# Shaping a nanobody against a winged helix-turn-helix regulator

The target is a winged helix-turn-helix transcriptional regulator from Nocardioides.

Target sequence: MIKVQNISLDPDTRRAWKGQDEVALSRKEFDLVHALITRAGDIVTRDELMRDVWHTSFWTSSKTIDVHLGWVRRKLGDDSRRPHLITTIRGKGLRFEKSEPAA

Starting nanobody, numbered sequentially along the chain: EVQLVESGGGLVQAGGSLRLFCAASGFSVRYWDMAWLRQAPGKRREWVALISFTGRTEYADSVKDRFTISRDNAKNTVSLQMNSLKPEDTAIYFCARRISSEYDLWGQGTQVTVSS

This is the structural model for those sequences.
Amino acid sequence: MIKVQNISLDPDTRRAWKGQDEVALSRKEFDLVHALITRAGDIVTRDELMRDVWHTSFWTSSKTIDVHLGWVRRKLGDDSRRPHLITTIRGKGLRFEKSEPAA
Amino acid sequence: EVQLVESGGGLVQAGGSLRLFCAASGFSVRYWDMAWLRQAPGKRREWVALISFTGRTEYADSVKDRFTISRDNAKNTVSLQMNSLKPEDTAIYFCARRISSEYDLWGQGTQVTVSS
């Protein structure tokens, strides 16, 4: 089980939790969170995500990442304007944050 | 119960080859980032190779082009093929599971000794 902040993810069973509450993620939502949380604290590029989650080296837009990120943020209780779990690093990619930003 | 057990270490002459194996139990190596690290006498443990759960590989500069990490999902094992071995490769080699730039599960290690 991978635990970062209050999010838990079990790659072997494909289950996820926010605190004690299990969260139902779609196949692509789970794969997106899995790719990010495994490398929490590091930037995962959009190119890496298209290859690892969508299994393609040929794409003209990574908008599908943003659509799924929006769904993931809503399900995990992250704020798209001021995220505490998954940060968009403009021009580079996404990062699952190891800890909440300081208050 | 999760466990990693390394094997395949031994004594080998410089220029030779050796293949290490890491058997996992209690989880599937298919879904996790897995790594090899090593510790030479009197030195800190250093990263050697990584295979991501998606199959991408990374290597330390000192072993690049000589070592190959691979994964066998059916046998639930990770391997390290070591070619063109040098005396400086002498170390205890550890298999580990990687999460967030840290390692949450370790094997006991297997000794590799490269004689000149």

Every structure and binding outcome here is a prediction from a modelled interface, not a measurement.

## The CDR3 loop

The first round tried S100->D. The binder's serine hydrogen-bonded to the backbone of target I37, and through its own backbone to target T38 and K98. The mutation greatly weakened the predicted interaction, so the starting nanobody remained the best design so far. No reliable binding arrangement emerged, perhaps because a larger, charged group fitted poorly against the target's backbone.

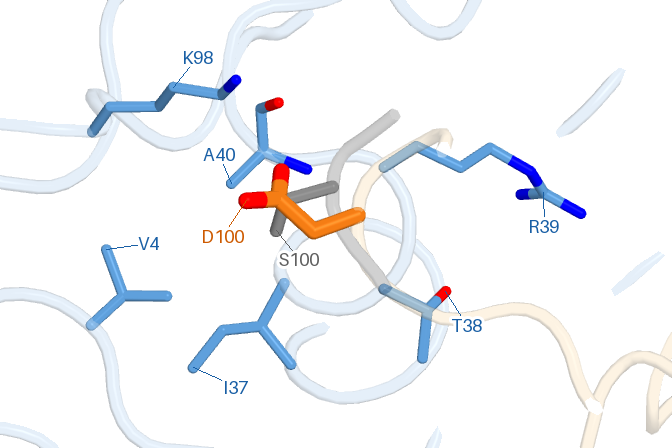
S100->D near target I37, T38 and K98, with the old side chain gray, the new one orange and target residues blue. The close-ups each come from a single predicted structure, whose polar contacts are dashed; the text goes by what most predictions agree on, which may be fewer bonds.

E102->G removed a glutamate that had no lasting contact with the target. The result was no real shift in predicted binding, and the mutation was not kept. Glycine found no partner either, and several contacts vanished elsewhere, including a salt bridge from binder D33 to target R39.

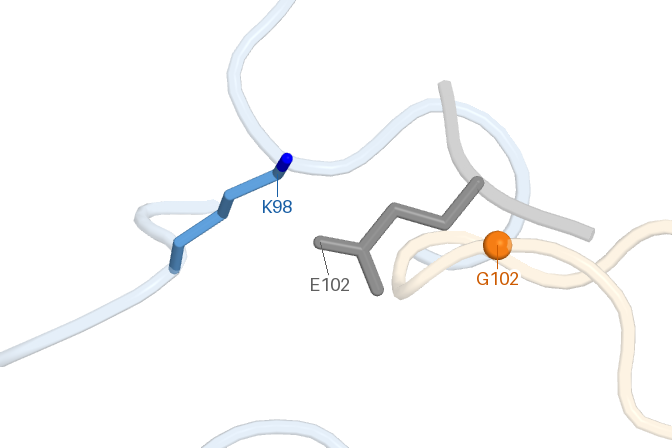
E102->G beside target K98.

## CDR2 and the target's helices

F53->Y added a hydroxyl to a ring resting on target H34, A35 and T38. This change enhanced predicted affinity and was carried forward. Tyrosine kept the packing and hydrogen-bonded to the backbone of A35, which probably explains the gain despite the loss of binder D33's salt bridge.

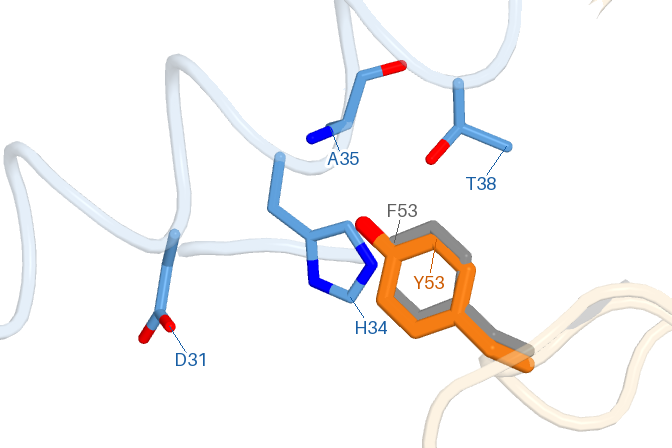
F53->Y among target D31, H34, A35 and T38.

Next door, T54->K replaced a threonine lying against target D52. Predicted binding fell far below the best design so far, and threonine stayed. Lysine still touched D52 and hydrogen-bonded to its backbone, though it formed no salt bridge. These contacts do not explain so large a drop.

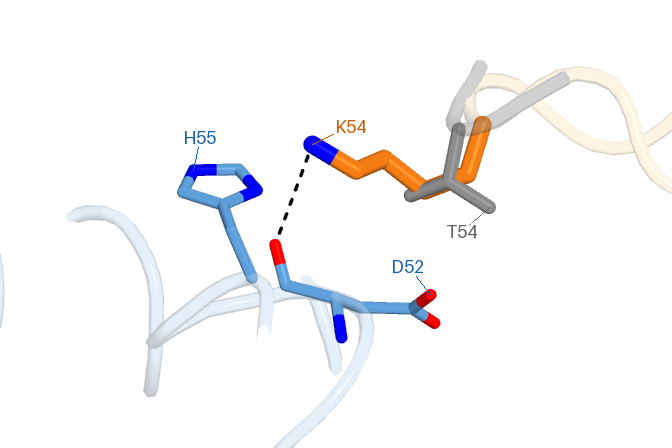
T54->K near target D52 and H55.

## CDR1 and the target's N-terminus

W32->F altered a tryptophan that covered target M1, I2 and P11 and hydrogen-bonded to D12. The prediction was a large loss in affinity, and the mutation was dropped. Phenylalanine reached only I2, and binder S28 lost its backbone bond to target D12. Polar contacts gained elsewhere apparently could not make up for a smaller ring with no hydrogen-bonding group.

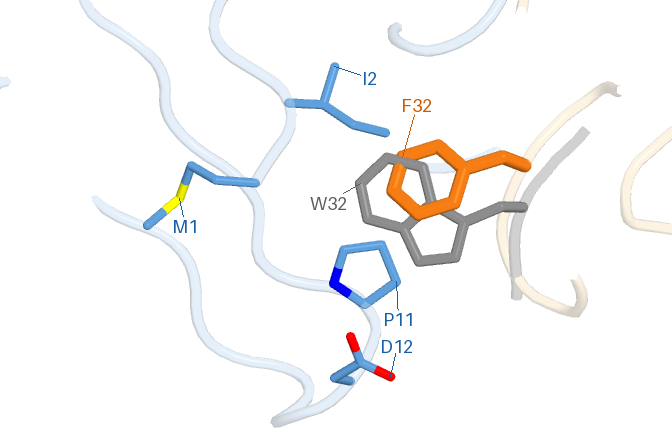
W32->F with target M1, I2, P11 and D12.

## Polar contacts in CDR2 and CDR3

R56->Y/S101->G changed two loops. Binder R56 had formed a salt bridge with target E48, leaning on R51 and lying near R39, both positive like itself. Binder S101 had hydrogen-bonded to target K98. The computed outlook was negative, and neither mutation was kept. Tyrosine made no lasting contact and glycine only grazed target T38, so either lost interaction could have been responsible.

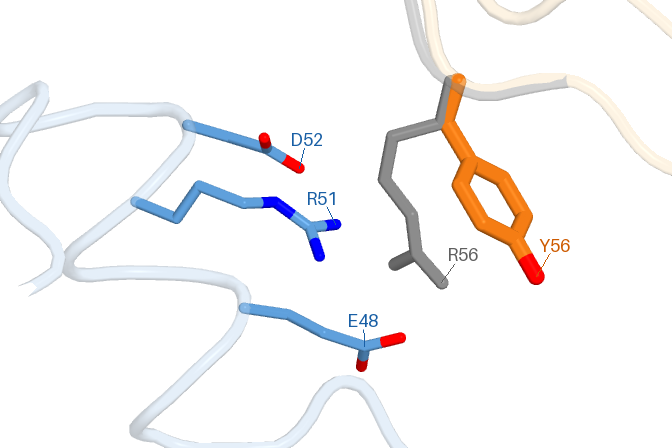
R56->Y near target E48, R51 and D52.

S101->D changed that serine alone, putting an acid where it had bonded to target K98. It weakened the modelled interaction and was set aside. Aspartate did form a salt bridge with K98, so the contacts offer no clear reason for the decline.

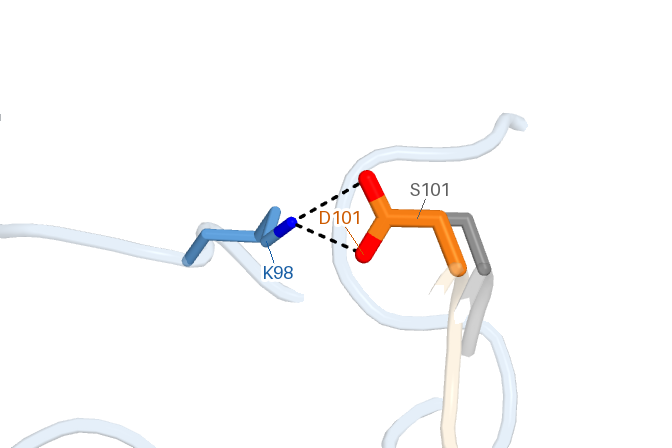
S101->D beside target K98.

## Across CDR1 and CDR2

W32->Y returned to the tryptophan that touched target M1, I2, P11 and D12. Introducing tyrosine improved predicted binding, making this the best design so far. The ring sat against I2 and P11 and hydrogen-bonded to the backbone of M1. Elsewhere, binder S101 bonded to target D42, and binder E102 paired with target K98. Since phenylalanine lacks only the hydroxyl, that group probably made the difference.

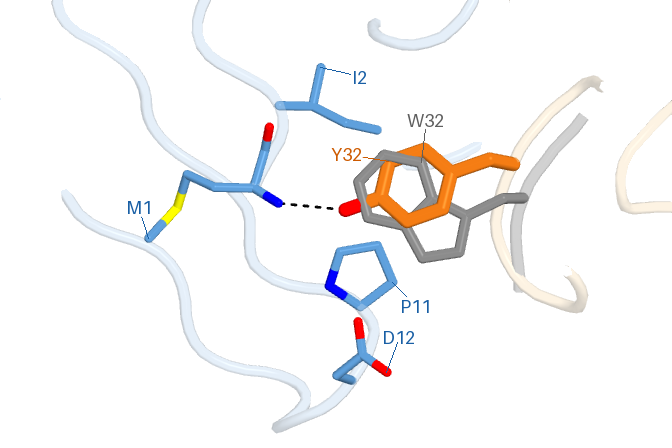
W32->Y with target M1, I2, P11 and D12.

E58->D shortened a glutamate that by now had no stable partner on the target. The variant was computed to be about neutral for affinity and was not adopted. Aspartate was equally unengaged, which may be why length mattered little.

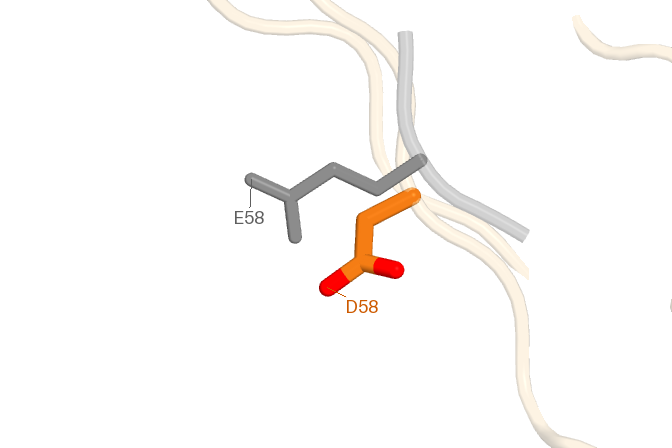
E58->D, with no target residue close enough to draw.

Before S28->N/R56->Y, binder S28 hydrogen-bonded to target D12 through both backbone and side chain, while binder R56 formed a salt bridge with target D52. Predicted binding weakened, and both original residues stayed. Asparagine merely brushed D12, and tyrosine rested on target R51 without the salt bridge. Either loss might account for the result.

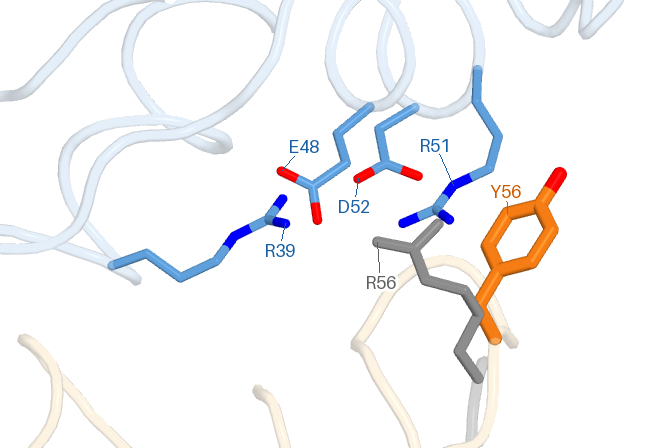
R56->Y among target R39, E48, R51 and D52.

## CDR2 and CDR3 together

Y53->D/S101->T replaced both the ring on target H34, A35 and T38 and the serine bonded to target D42. A large loss in affinity was predicted, and the pair was discarded. The nanobody could no longer be placed with confidence. Losing the aromatic packing is a plausible cause, though threonine may have contributed.

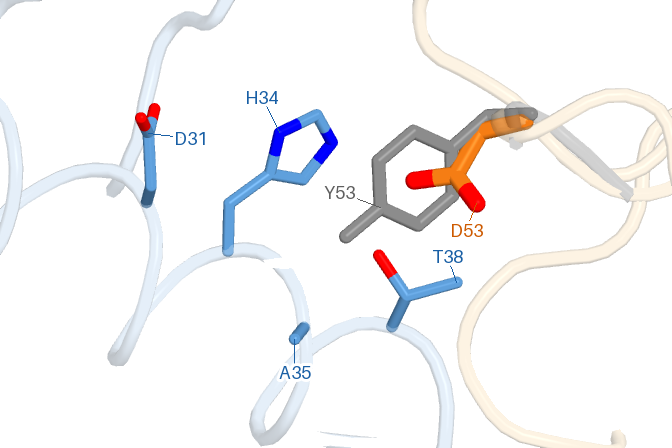
Y53->D laid onto the earlier design's pose, near target H34, A35 and T38.

S52->R/I99->S changed a serine with no consistent target contact and an isoleucine nestled against target I2. The computed outlook was positive, and both mutations were carried forward. Arginine lay against target R39 despite their like charges, while serine only skimmed target M1 and I2.

CDR3 also changed its bonding: binder S101 traded its bond to target D42 for a backbone-to-backbone bond with T38, and binder S100 lost its bond to target K98. That rearrangement may have helped, but neither mutation can be credited alone.

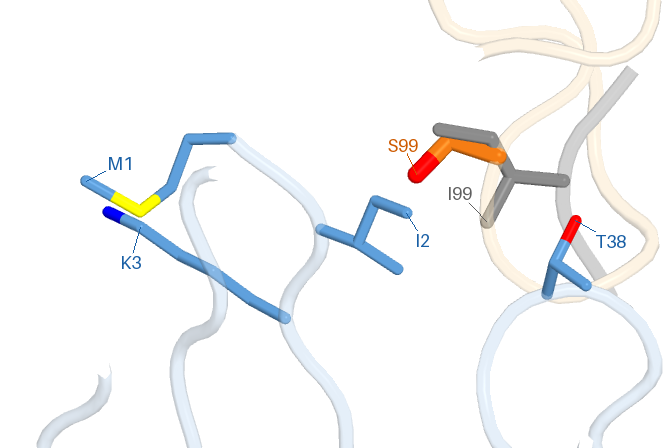
I99->S near target M1, I2, K3 and T38.

E58->D came up again on this new background, where the glutamate still lacked a regular partner. It left the predicted interaction essentially alone, and E58 stayed. Aspartate again made no lasting contact, suggesting a peripheral position.

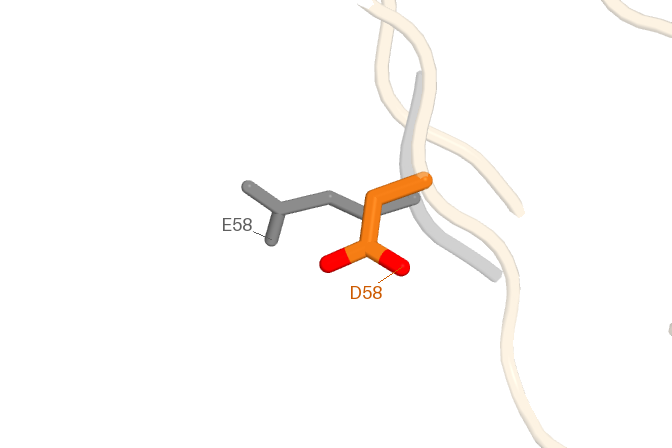
E58->D, with no target residue within drawing range.

## Side chains of CDR1 and CDR3

S28->T/R98->K made conservative swaps at the serine bonded to target D12 and at a binder arginine with no stable target contact. What followed was a decline in predicted binding, so neither was kept. Threonine preserved the bonds to D12 and the new lysine remained unengaged, leaving the decline unexplained.

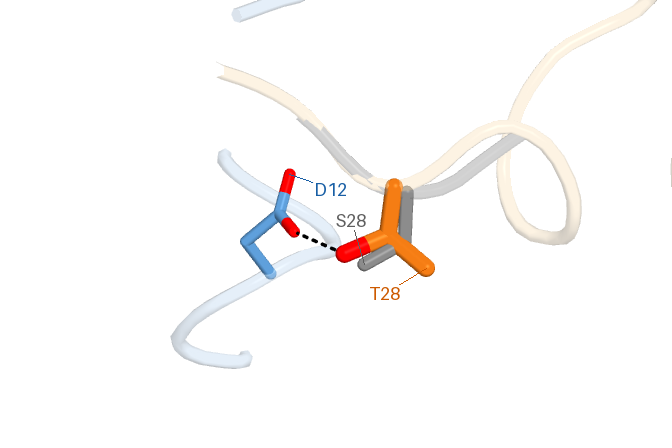
S28->T beside target D12.

S100->L enlarged a serine that now sat in light contact with target I2, K3, V4, I37, T38, A40 and K98. The change sharply reduced predicted affinity and was rejected. No dependable complex was modelled, suggesting that this enclosed spot had too little room for leucine.

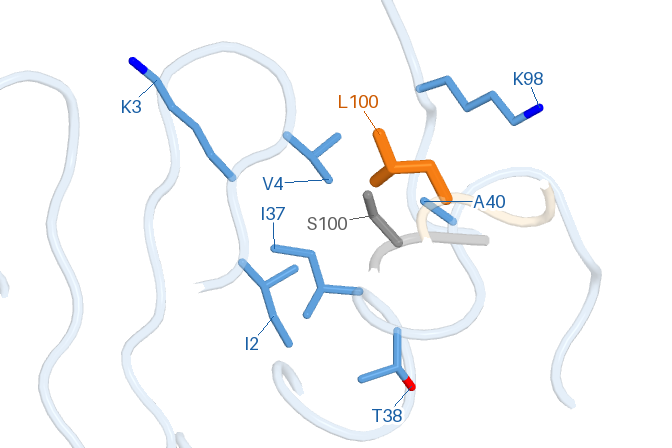
S100->L among target I2, V4, I37, T38, A40 and K98.

Y53->T/S100->W removed the ring from target H34, A35 and T38 and put a bulky one in place of that same enclosed serine. Predicted binding was far weaker than for the best design so far, which stood. The variant had no convincing placement, and lost packing, crowding or both could explain why.

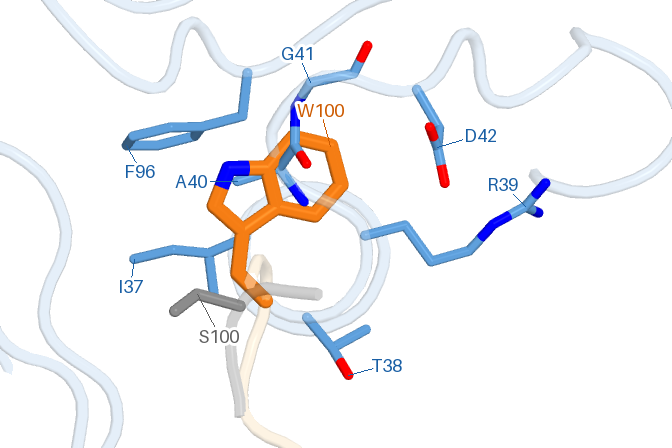
S100->W laid onto the earlier design's pose, near target I37, T38, A40, D42 and F96.

E102->D shortened the glutamate that now formed a salt bridge with target K98. The prediction pointed to a loss in affinity, and glutamate was retained. Aspartate kept the bridge, and binder R52 even gained one with target E48, so the contacts do not account for the loss.

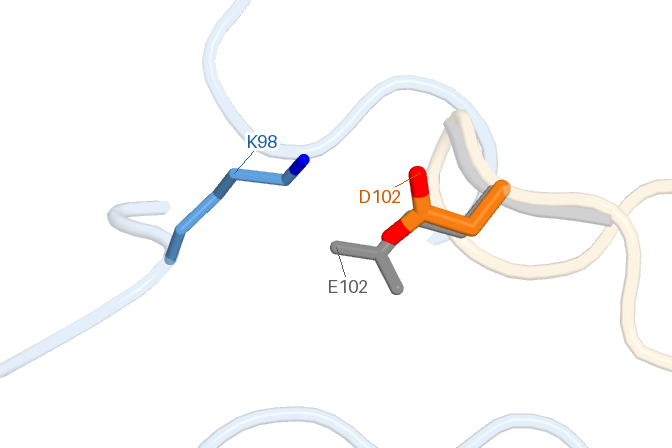
E102->D beside target K98.

Y31->E replaced a tyrosine that lay across target P11, D12 and H34 and bonded to H34 through its backbone. The computed outlook was strongly negative, and tyrosine stayed. The variant's position on the target became uncertain. Glutamate probably gave up the ring's packing while bringing negative charge close to D12.

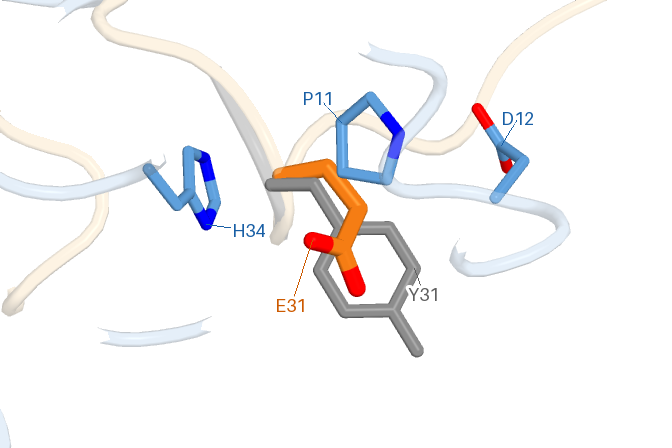
Y31->E laid onto the earlier design's pose, near target P11, D12 and H34.

S100->V put a compact, branched side chain where serine lightly touched the target's N-terminal strand, I37, T38, A40 and K98. It greatly weakened the predicted interaction and was not kept. Valine pressed against target V4, A40 and K98, but binder S101 lost its bonds to the backbone of target T38 and A40, bonding to K98 instead, and binder E102 lost its salt bridge. Even modest bulk seems to have disturbed the loop.

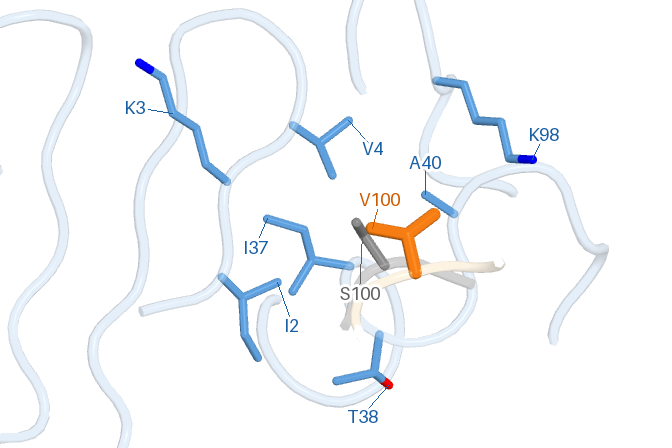
S100->V among target I2, V4, I37, T38, A40 and K98.

## The whole interface

The best design overall carried W32->Y/S52->R/F53->Y/I99->S. It was predicted to bind far better than the starting nanobody, with a confidently modelled interface.

Final sequence: EVQLVESGGGLVQAGGSLRLFCAASGFSVRYYDMAWLRQAPGKRREWVALIRYTGRTEYADSVKDRFTISRDNAKNTVSLQMNSLKPEDTAIYFCARRSSSEYDLWGQGTQVTVSS

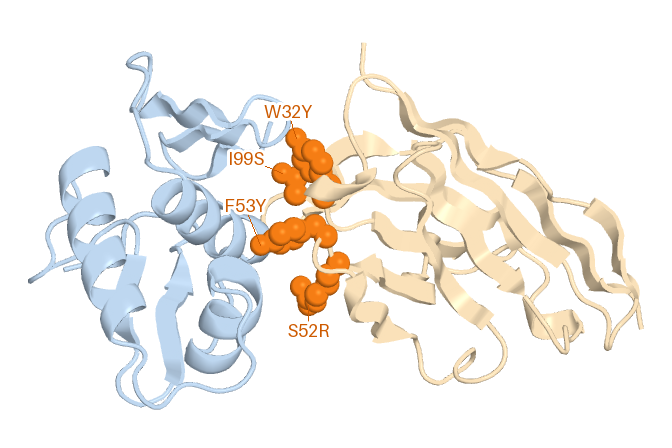
The final complex, with the target pale blue, the binder pale orange and side chains that differ from the start as orange spheres.

For this target, the predictions favor aromatic rings at binder positions 31, 32 and 53. Y31 covered target P11, D12 and H34, Y32 met the target's N-terminus, and Y53 lay along the target helix bearing H34, A35 and T38. Tyrosine outperformed phenylalanine at both 32 and 53, although Y53's extra hydrogen bond did not persist in the final model.

Around those rings, they favor polar binder residues: S28 bonded to target D12, T54 and R56 at target D52, S101 along the backbone of target T38 and A40, and a full-length E102 paired with target K98. Binder R52 and S99 are supported only as a pair, while position 58 accepted either acid.

Above all, the predictions favor keeping the small serine at binder position 100, where every larger replacement fared far worse. They also argue against an acid at binder position 31, and against adding charge simply because an opposite charge is nearby: lysine at 54 and aspartate at 101 both looked complementary, yet both lowered predicted binding.